Researcher: The target is a response regulatory domain-containing protein from Alphaproteobacteria: MPTEKRALVLIVEDEALVRMHGCAVLEGAGFGVLEAGSADEAVGILEQHGDIRLLFSDVDLPGGMTGIELAALVHKRWPGIGLLLTSGHQRPQAADLPDDGLFLRKPWKERDVVDRLRAILDRR

The starting nanobody, numbered sequentially along its chain, is: QVQLQESGGGLVQPGGSLRLSCTASESISNFYRMGWYRQISGKERELVARIKILLDKLDYSDSVKGRFTITRDNTKNTVYLQMNSLKRGDTAVYYCNAEYISGGRIQKIWGQGTQVTVSS

Modelled complex:
């Protein structure tokens, strides 16, 4: 069923140019987009915004919390949010992902990101 | 603010055992990591063992695998480090560490440290 409101995606990516590119791709595909440069910023945004439908996060986040840990936190605290993880270096084992989480290896293609996020929304 | 209280350090002969305890001032089920680091004199603080609580996974440094075991008791808000087959090279100050979320921010806190000395 088409929605009157854009599905809201939180992008978590520490590299600003990669993040800006991801934002542009998802906005062009009809998503609403919030962005975070770190897991810390992402958690703050998640606590403030009850309407986020999707998380698109790099596994390779700097600092303490990894993208895998962030995904596990989101699955526990906001289970309605669909998850897509990406990495150029780490390869998470299937057991490390929440049940309905998906993974996309870097470099990713724009269509693949969009298609995976839409598939996650359609599974509900 | 969460506080960590450590106990269990001391003097032990090579081959001996010690059990360290670290009690948090609030529920550790709300933490995402908790564990132990150590600082050998003249070296940087290094990971010994930790629990990735959100993932229910344990990390051990290679130097302690098979000899040390980290466990937790959520009812006591306590993490334990059982140290067996101690070697002189295990002599260090051992620090409890916890990582948790408060106020939309990731927090990292340390205990004050407990000395472990392995000497004949």

Modeller: All structures and outcomes here are computed predictions, unverified by measurement.

Researcher: The nanobody's Lys57, in CDR2, forms a salt bridge with the target's Asp96, while its Gly104, in CDR3, grazes the target's Asp40, Val43, Gly44 and Glu47. If it acquires K57G and G104A, which way would binding move?

Modeller: Sharply downward, most likely, with no reliable pose. Glycine cannot keep the bridge, and alanine may crowd the target's helix. The starting sequence remains the working design.

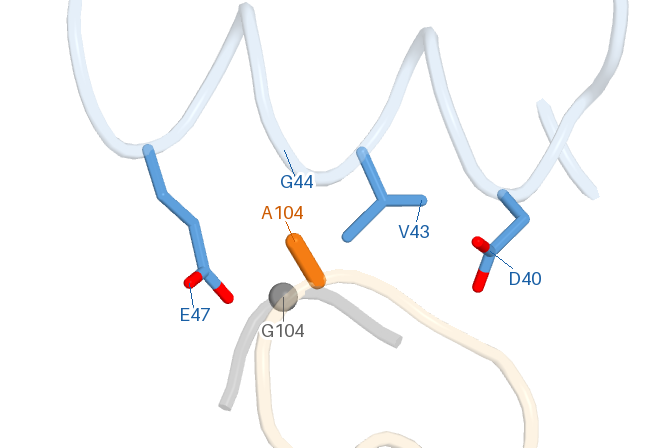
G104A overlaid on the earlier pose near Asp40, Val43, Gly44 and Glu47, with the old side chain gray, the new orange and target residues blue. Only one of the repeated predictions is pictured each time, with dashes for its possible hydrogen bonds; only those that persist from model to model count as bonds in the text.

Researcher: Tyr32, in CDR1, rests against the target's Met65 and Glu69. Does Y32R tighten or loosen the modelled complex?

Modeller: It loosens it greatly, leaving the placement uncertain. Arginine could pair with glutamate, but this spot seems to need a ring against the methionine.

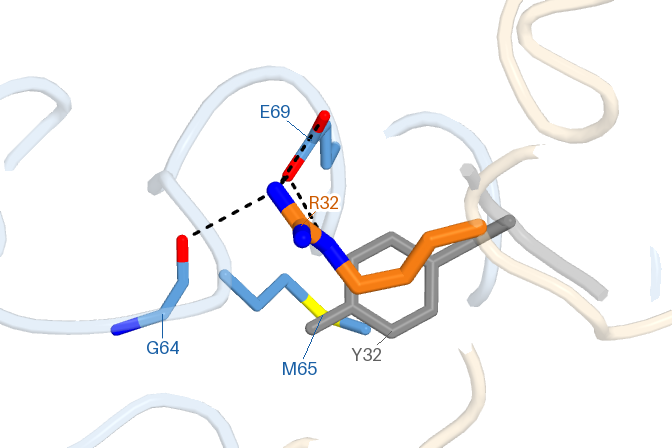
Y32R beside the target's Gly64, Met65 and Glu69.

Researcher: Ile101, in CDR3, packs against the target's Val43 and Leu73. Does I101V undermine the working design?

Modeller: No, it improves predicted binding and becomes the working design. Valine keeps only Val43, so the contacts don't explain the gain; a smaller hydrophobic group may fit more easily.

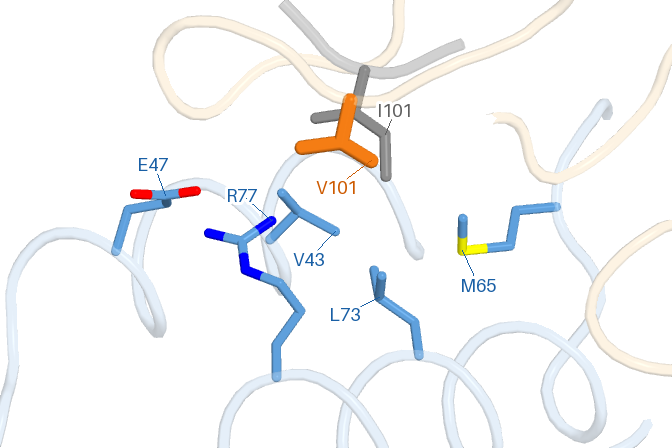
I101V among the target's Val43, Glu47, Met65, Leu73 and Arg77.

Researcher: Consider V101Q with I106K. Val101 touches the target's Val43; Ile106, also in CDR3, lies against its Ala39, Asp40 and Met65, with a backbone hydrogen bond to Asp40. Do they raise, lower or preserve binding?

Modeller: They lower predicted binding steeply, and no dependable pose emerges. Both put polar groups on largely greasy surfaces, so either could be responsible.

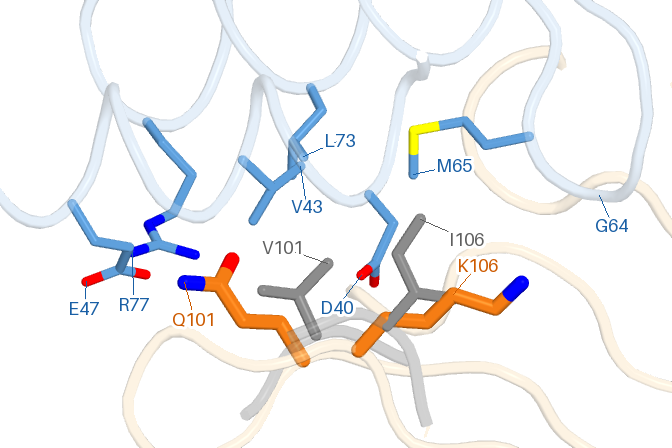
V101Q and I106K overlaid on the earlier pose, near the target's Asp40, Val43, Met65 and Leu73.

Researcher: Arg33, in CDR1, hydrogen-bonds to the target's Gly64 backbone and both packs and forms a salt bridge with Glu69. Where would R33F send binding?

Modeller: Far downward, most likely; the model cannot place the nanobody with confidence. Phenylalanine supplies neither the charge nor the hydrogen bond, which probably anchor this loop.

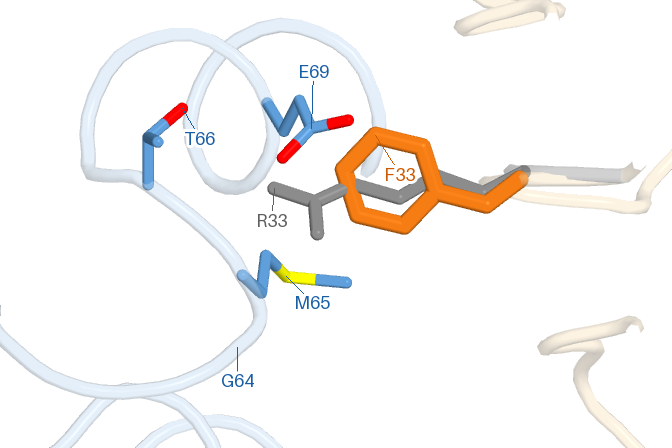
R33F overlaid on the earlier pose, beside the target's Gly64, Met65, Thr66 and Glu69.

Researcher: Tyr32 lies on the target's Met65 and Glu69, and Lys57 pairs with its Asp96. Do Y32F and K57R tighten or loosen the modelled complex?

Modeller: They tighten it, and both join the working design. The contacts are unchanged, so neither earns the credit alone. The tyrosine hydroxyl appears dispensable, and arginine keeps the salt bridge.

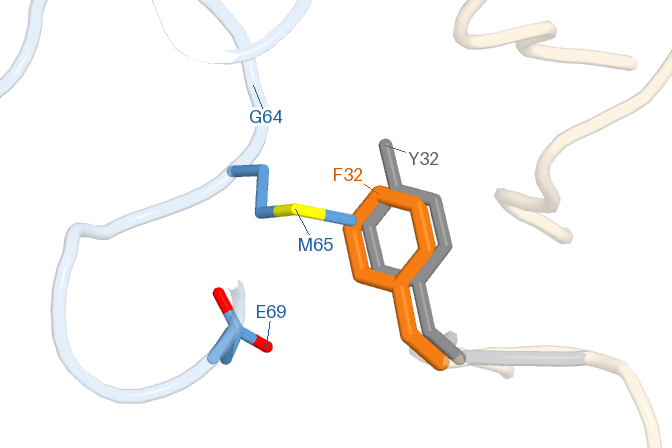
Y32F beside the target's Gly64, Met65 and Glu69.

Researcher: Gly104's backbone now hydrogen-bonds to the target's Glu47, and Arg105 brushes its Asp40 and Val43. Do G104P and R105N undermine the working design?

Modeller: Yes, severely, in the prediction. Pro104 merely packs against Glu47, and Asn105 has no lasting contact. The nanobody's Val101 gains the target's Leu73, and Ile106 gains Val43, without compensating. Proline's lack of a backbone NH may explain the lost bond.

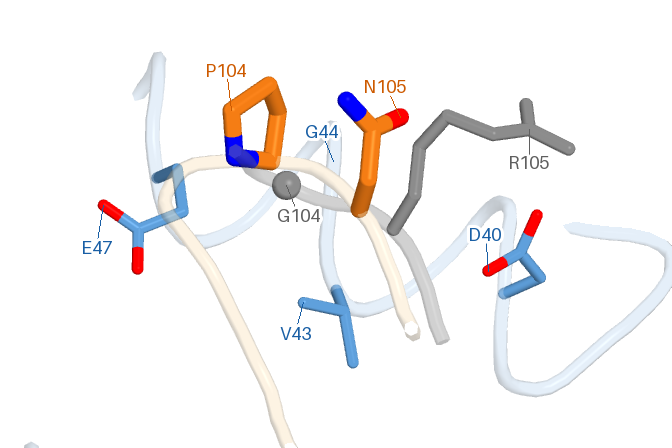
G104P and R105N near the target's Asp40, Val43, Gly44 and Glu47.

Researcher: Consider L55N with I106D. Leu55, in CDR2, covers the target's Ile68 and Glu69, and Ile106 covers its Ala39, Asp40 and Met65. What happens to binding?

Modeller: It is predicted to plunge, with no settled pose. Both give up hydrophobic packing, and the new aspartate may repel the target's Asp40.

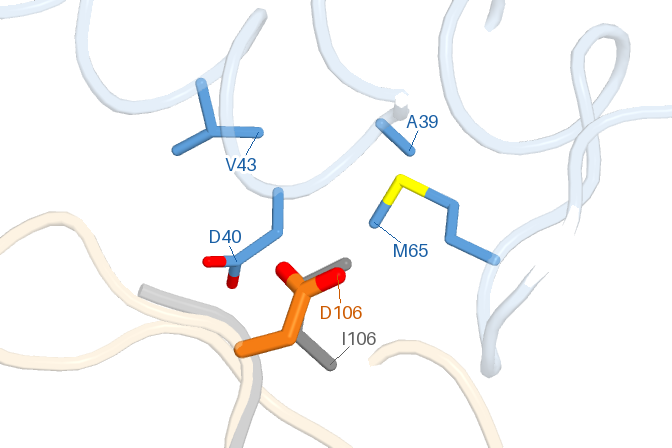
I106D overlaid on the earlier pose, near the target's Ala39, Asp40, Val43 and Met65.

Researcher: In CDR3, Glu99 hardly reaches the target's Gly64, and Arg105 skims its Asp40 and Val43. With E99H and R105H, which way would binding move?

Modeller: Upward, most likely, and both enter the working design. His105 packs against and hydrogen-bonds to Asp40, while His99 still just grazes Gly64. The nanobody's Leu54 also gains the target's Ala72. His105 is the plausible contributor, though removing a negative charge near an acidic surface could help too.

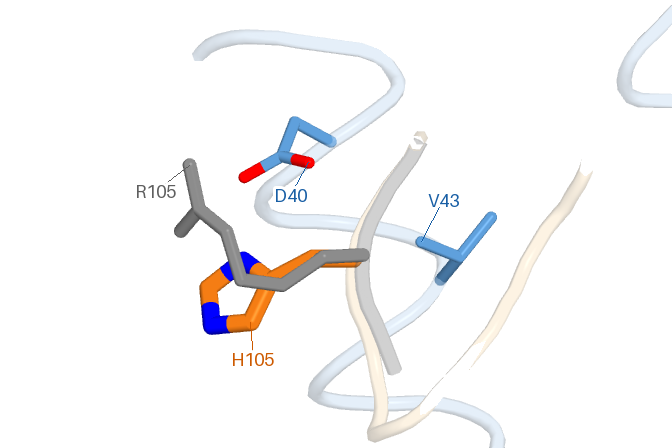
R105H beside the target's Asp40 and Val43.

Researcher: Arg57 pairs with the target's Asp96, and Ile106 sits on its Ala39, Asp40 and Met65. Do R57K and I106R tighten or loosen the modelled complex?

Modeller: They loosen it greatly, leaving no trustworthy pose. Lysine made that salt bridge earlier, so suspicion falls on the long, charged arginine displacing isoleucine.

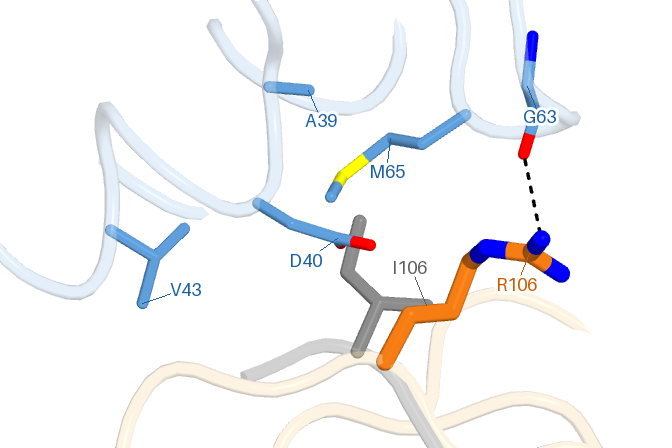
I106R near the target's Ala39, Asp40, Val43, Gly63 and Met65.

Researcher: Ser29, in CDR1, makes a backbone hydrogen bond to the target's Lys76, and Leu54, in CDR2, rests on its Ala72 and Leu73. Do S29I and L54Y undermine the working design?

Modeller: Yes, predicted binding suffers heavily. Ile29 loses the bond and only skims Lys76, while Tyr54 keeps both partners and adds Lys76. The bulkier pair may crowd that lysine.

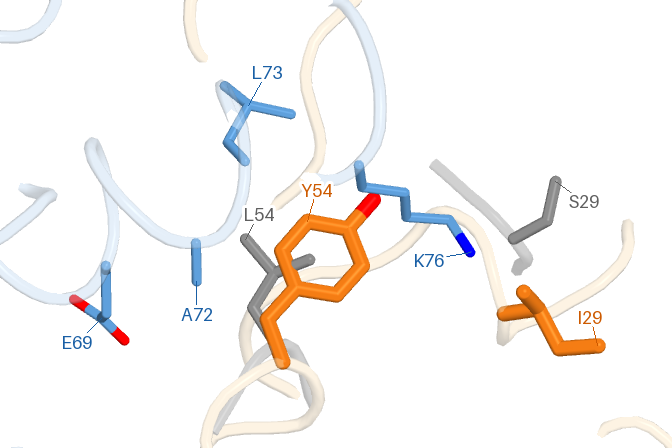
S29I and L54Y near the target's Glu69, Ala72, Leu73 and Lys76.

Researcher: Consider R57Q with I106R, again at the bridge to the target's Asp96 and the packing around its Met65. Is binding raised, lowered or preserved?

Modeller: Lowered sharply, the model predicts, with the pose unresolved. Neutral glutamine cannot form a salt bridge, and arginine again probably suits the hydrophobic patch poorly.

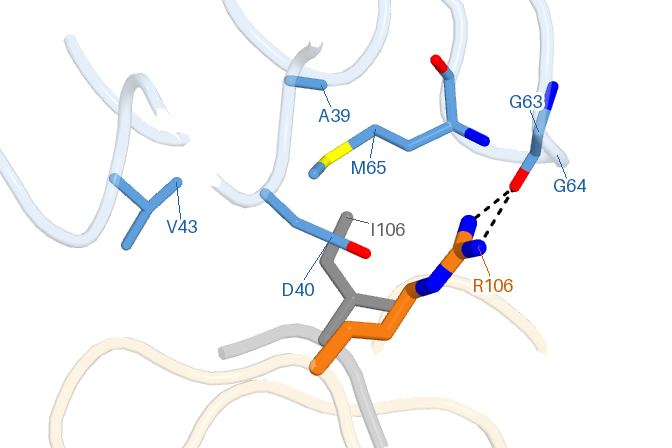
I106R near the target's Ala39, Asp40, Val43, Gly64 and Met65.

Researcher: Leu55 contacts the target's Ile68 and Glu69, and Ile106 its Ala39, Asp40 and Met65. Where would L55R and I106S take binding?

Modeller: Far downward, most likely, without a credible pose. The nearby acids apparently offer too little to offset losing two hydrophobic side chains.

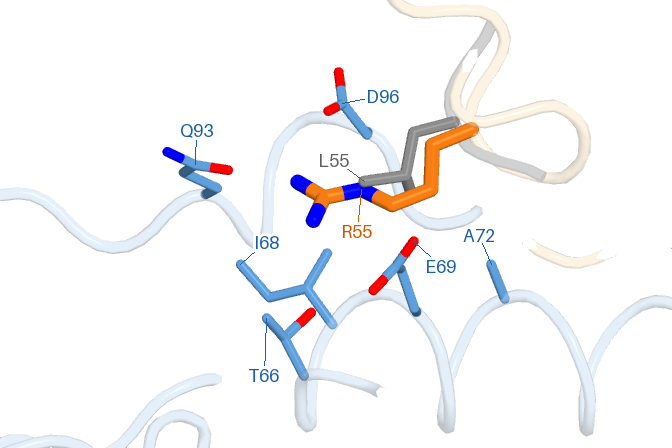
L55R overlaid on the earlier pose, near the target's Ile68, Glu69, Ala72 and Asp96.

Researcher: Gly104's backbone hydrogen-bonds to the target's Gly44 backbone and to Glu47, while Lys108, in CDR3, grazes its Gly63 and Gly64. Do G104S and K108Y tighten or loosen the modelled complex?

Modeller: They loosen it drastically, and the placement becomes unreliable. Such a close backbone approach may leave no room for serine, although the tyrosine could also interfere.

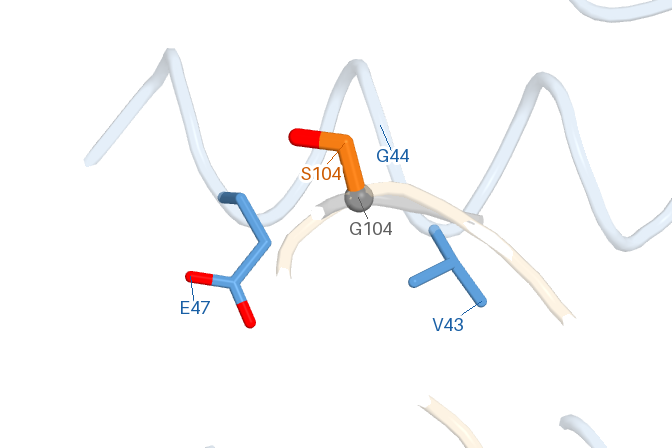
G104S beside the target's Val43, Gly44 and Glu47.

Researcher: Val101 rests on the target's Val43, and Gly104 bonds to its Gly44 and Glu47. Do V101S and G104S undermine the working design?

Modeller: Yes, by a wide predicted margin. Ser101 trades its packing for a hydrogen bond to the target's Arg77, Ser104 loses both backbone bonds, and the nanobody's His105 loses its bond to Asp40. The loop probably no longer seats closely against the helix.

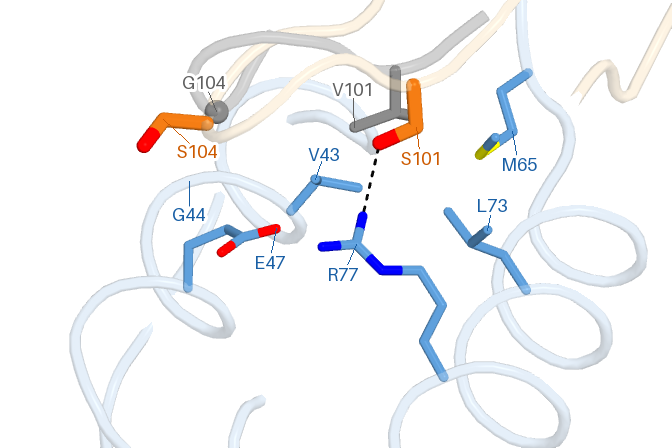
V101S and G104S near the target's Val43, Gly44, Glu47 and Arg77.

Researcher: Consider K52I with L55Y in CDR2. Lys52 lightly touches the target's Glu69, and Leu55 packs against its Ile68 and Glu69. What happens to binding?

Modeller: It falls steeply in the prediction, with no convincing pose. Tyrosine may be too large, or the lysine's charge may matter near Glu69.

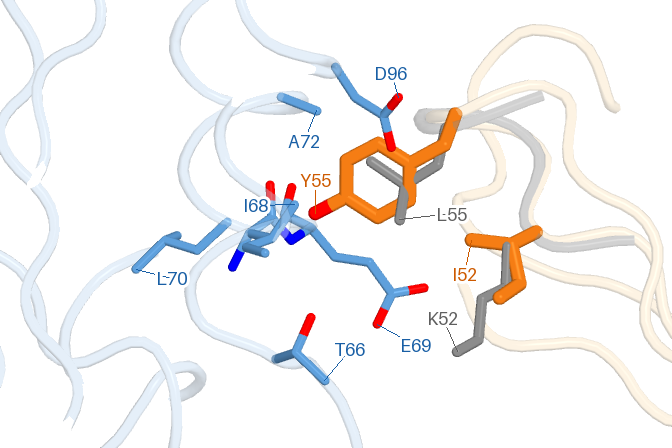
K52I and L55Y overlaid on the earlier pose, near the target's Ile68, Glu69, Ala72 and Asp96.

Researcher: Which design is best overall?

Modeller: The one carrying Y32F, K57R, E99H, I101V and R105H. Its modelled interface is confident, and its predicted binding far exceeds the starting design's: QVQLQESGGGLVQPGGSLRLSCTASESISNFFRMGWYRQISGKERELVARIKILLDRLDYSDSVKGRFTITRDNTKNTVYLQMNSLKRGDTAVYYCNAHYVSGGHIQKIWGQGTQVTVSS

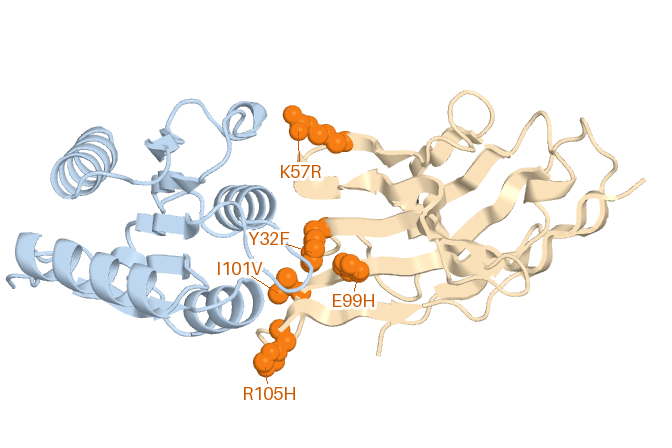
The final complex, with the target pale blue, the nanobody pale orange and changed side chains as orange spheres.

Researcher: What does this target want from a binder?

Modeller: The predictions favor compact hydrophobic side chains on its helices and adjoining loop: the nanobody's Phe32 on the target's Met65, Leu54 on Ala72 and Leu73, Leu55 on Ile68, Val101 on Val43, and Ile106 on Ala39 and Met65. The target's acids take matched partners: Arg33 for Glu69, Arg57 for Asp96 and His105 for Asp40. The nanobody's Gly104 and Ser29 add backbone hydrogen bonds.

The predictions disfavor polar or charged replacements at the hydrophobic positions, larger residues at 54 and 55, losing the positive charge at 33 or 57, and any side chain at 104. Most of that evidence comes from paired replacements; only the penalties for Y32R and R33F and the gain from I101V are isolated.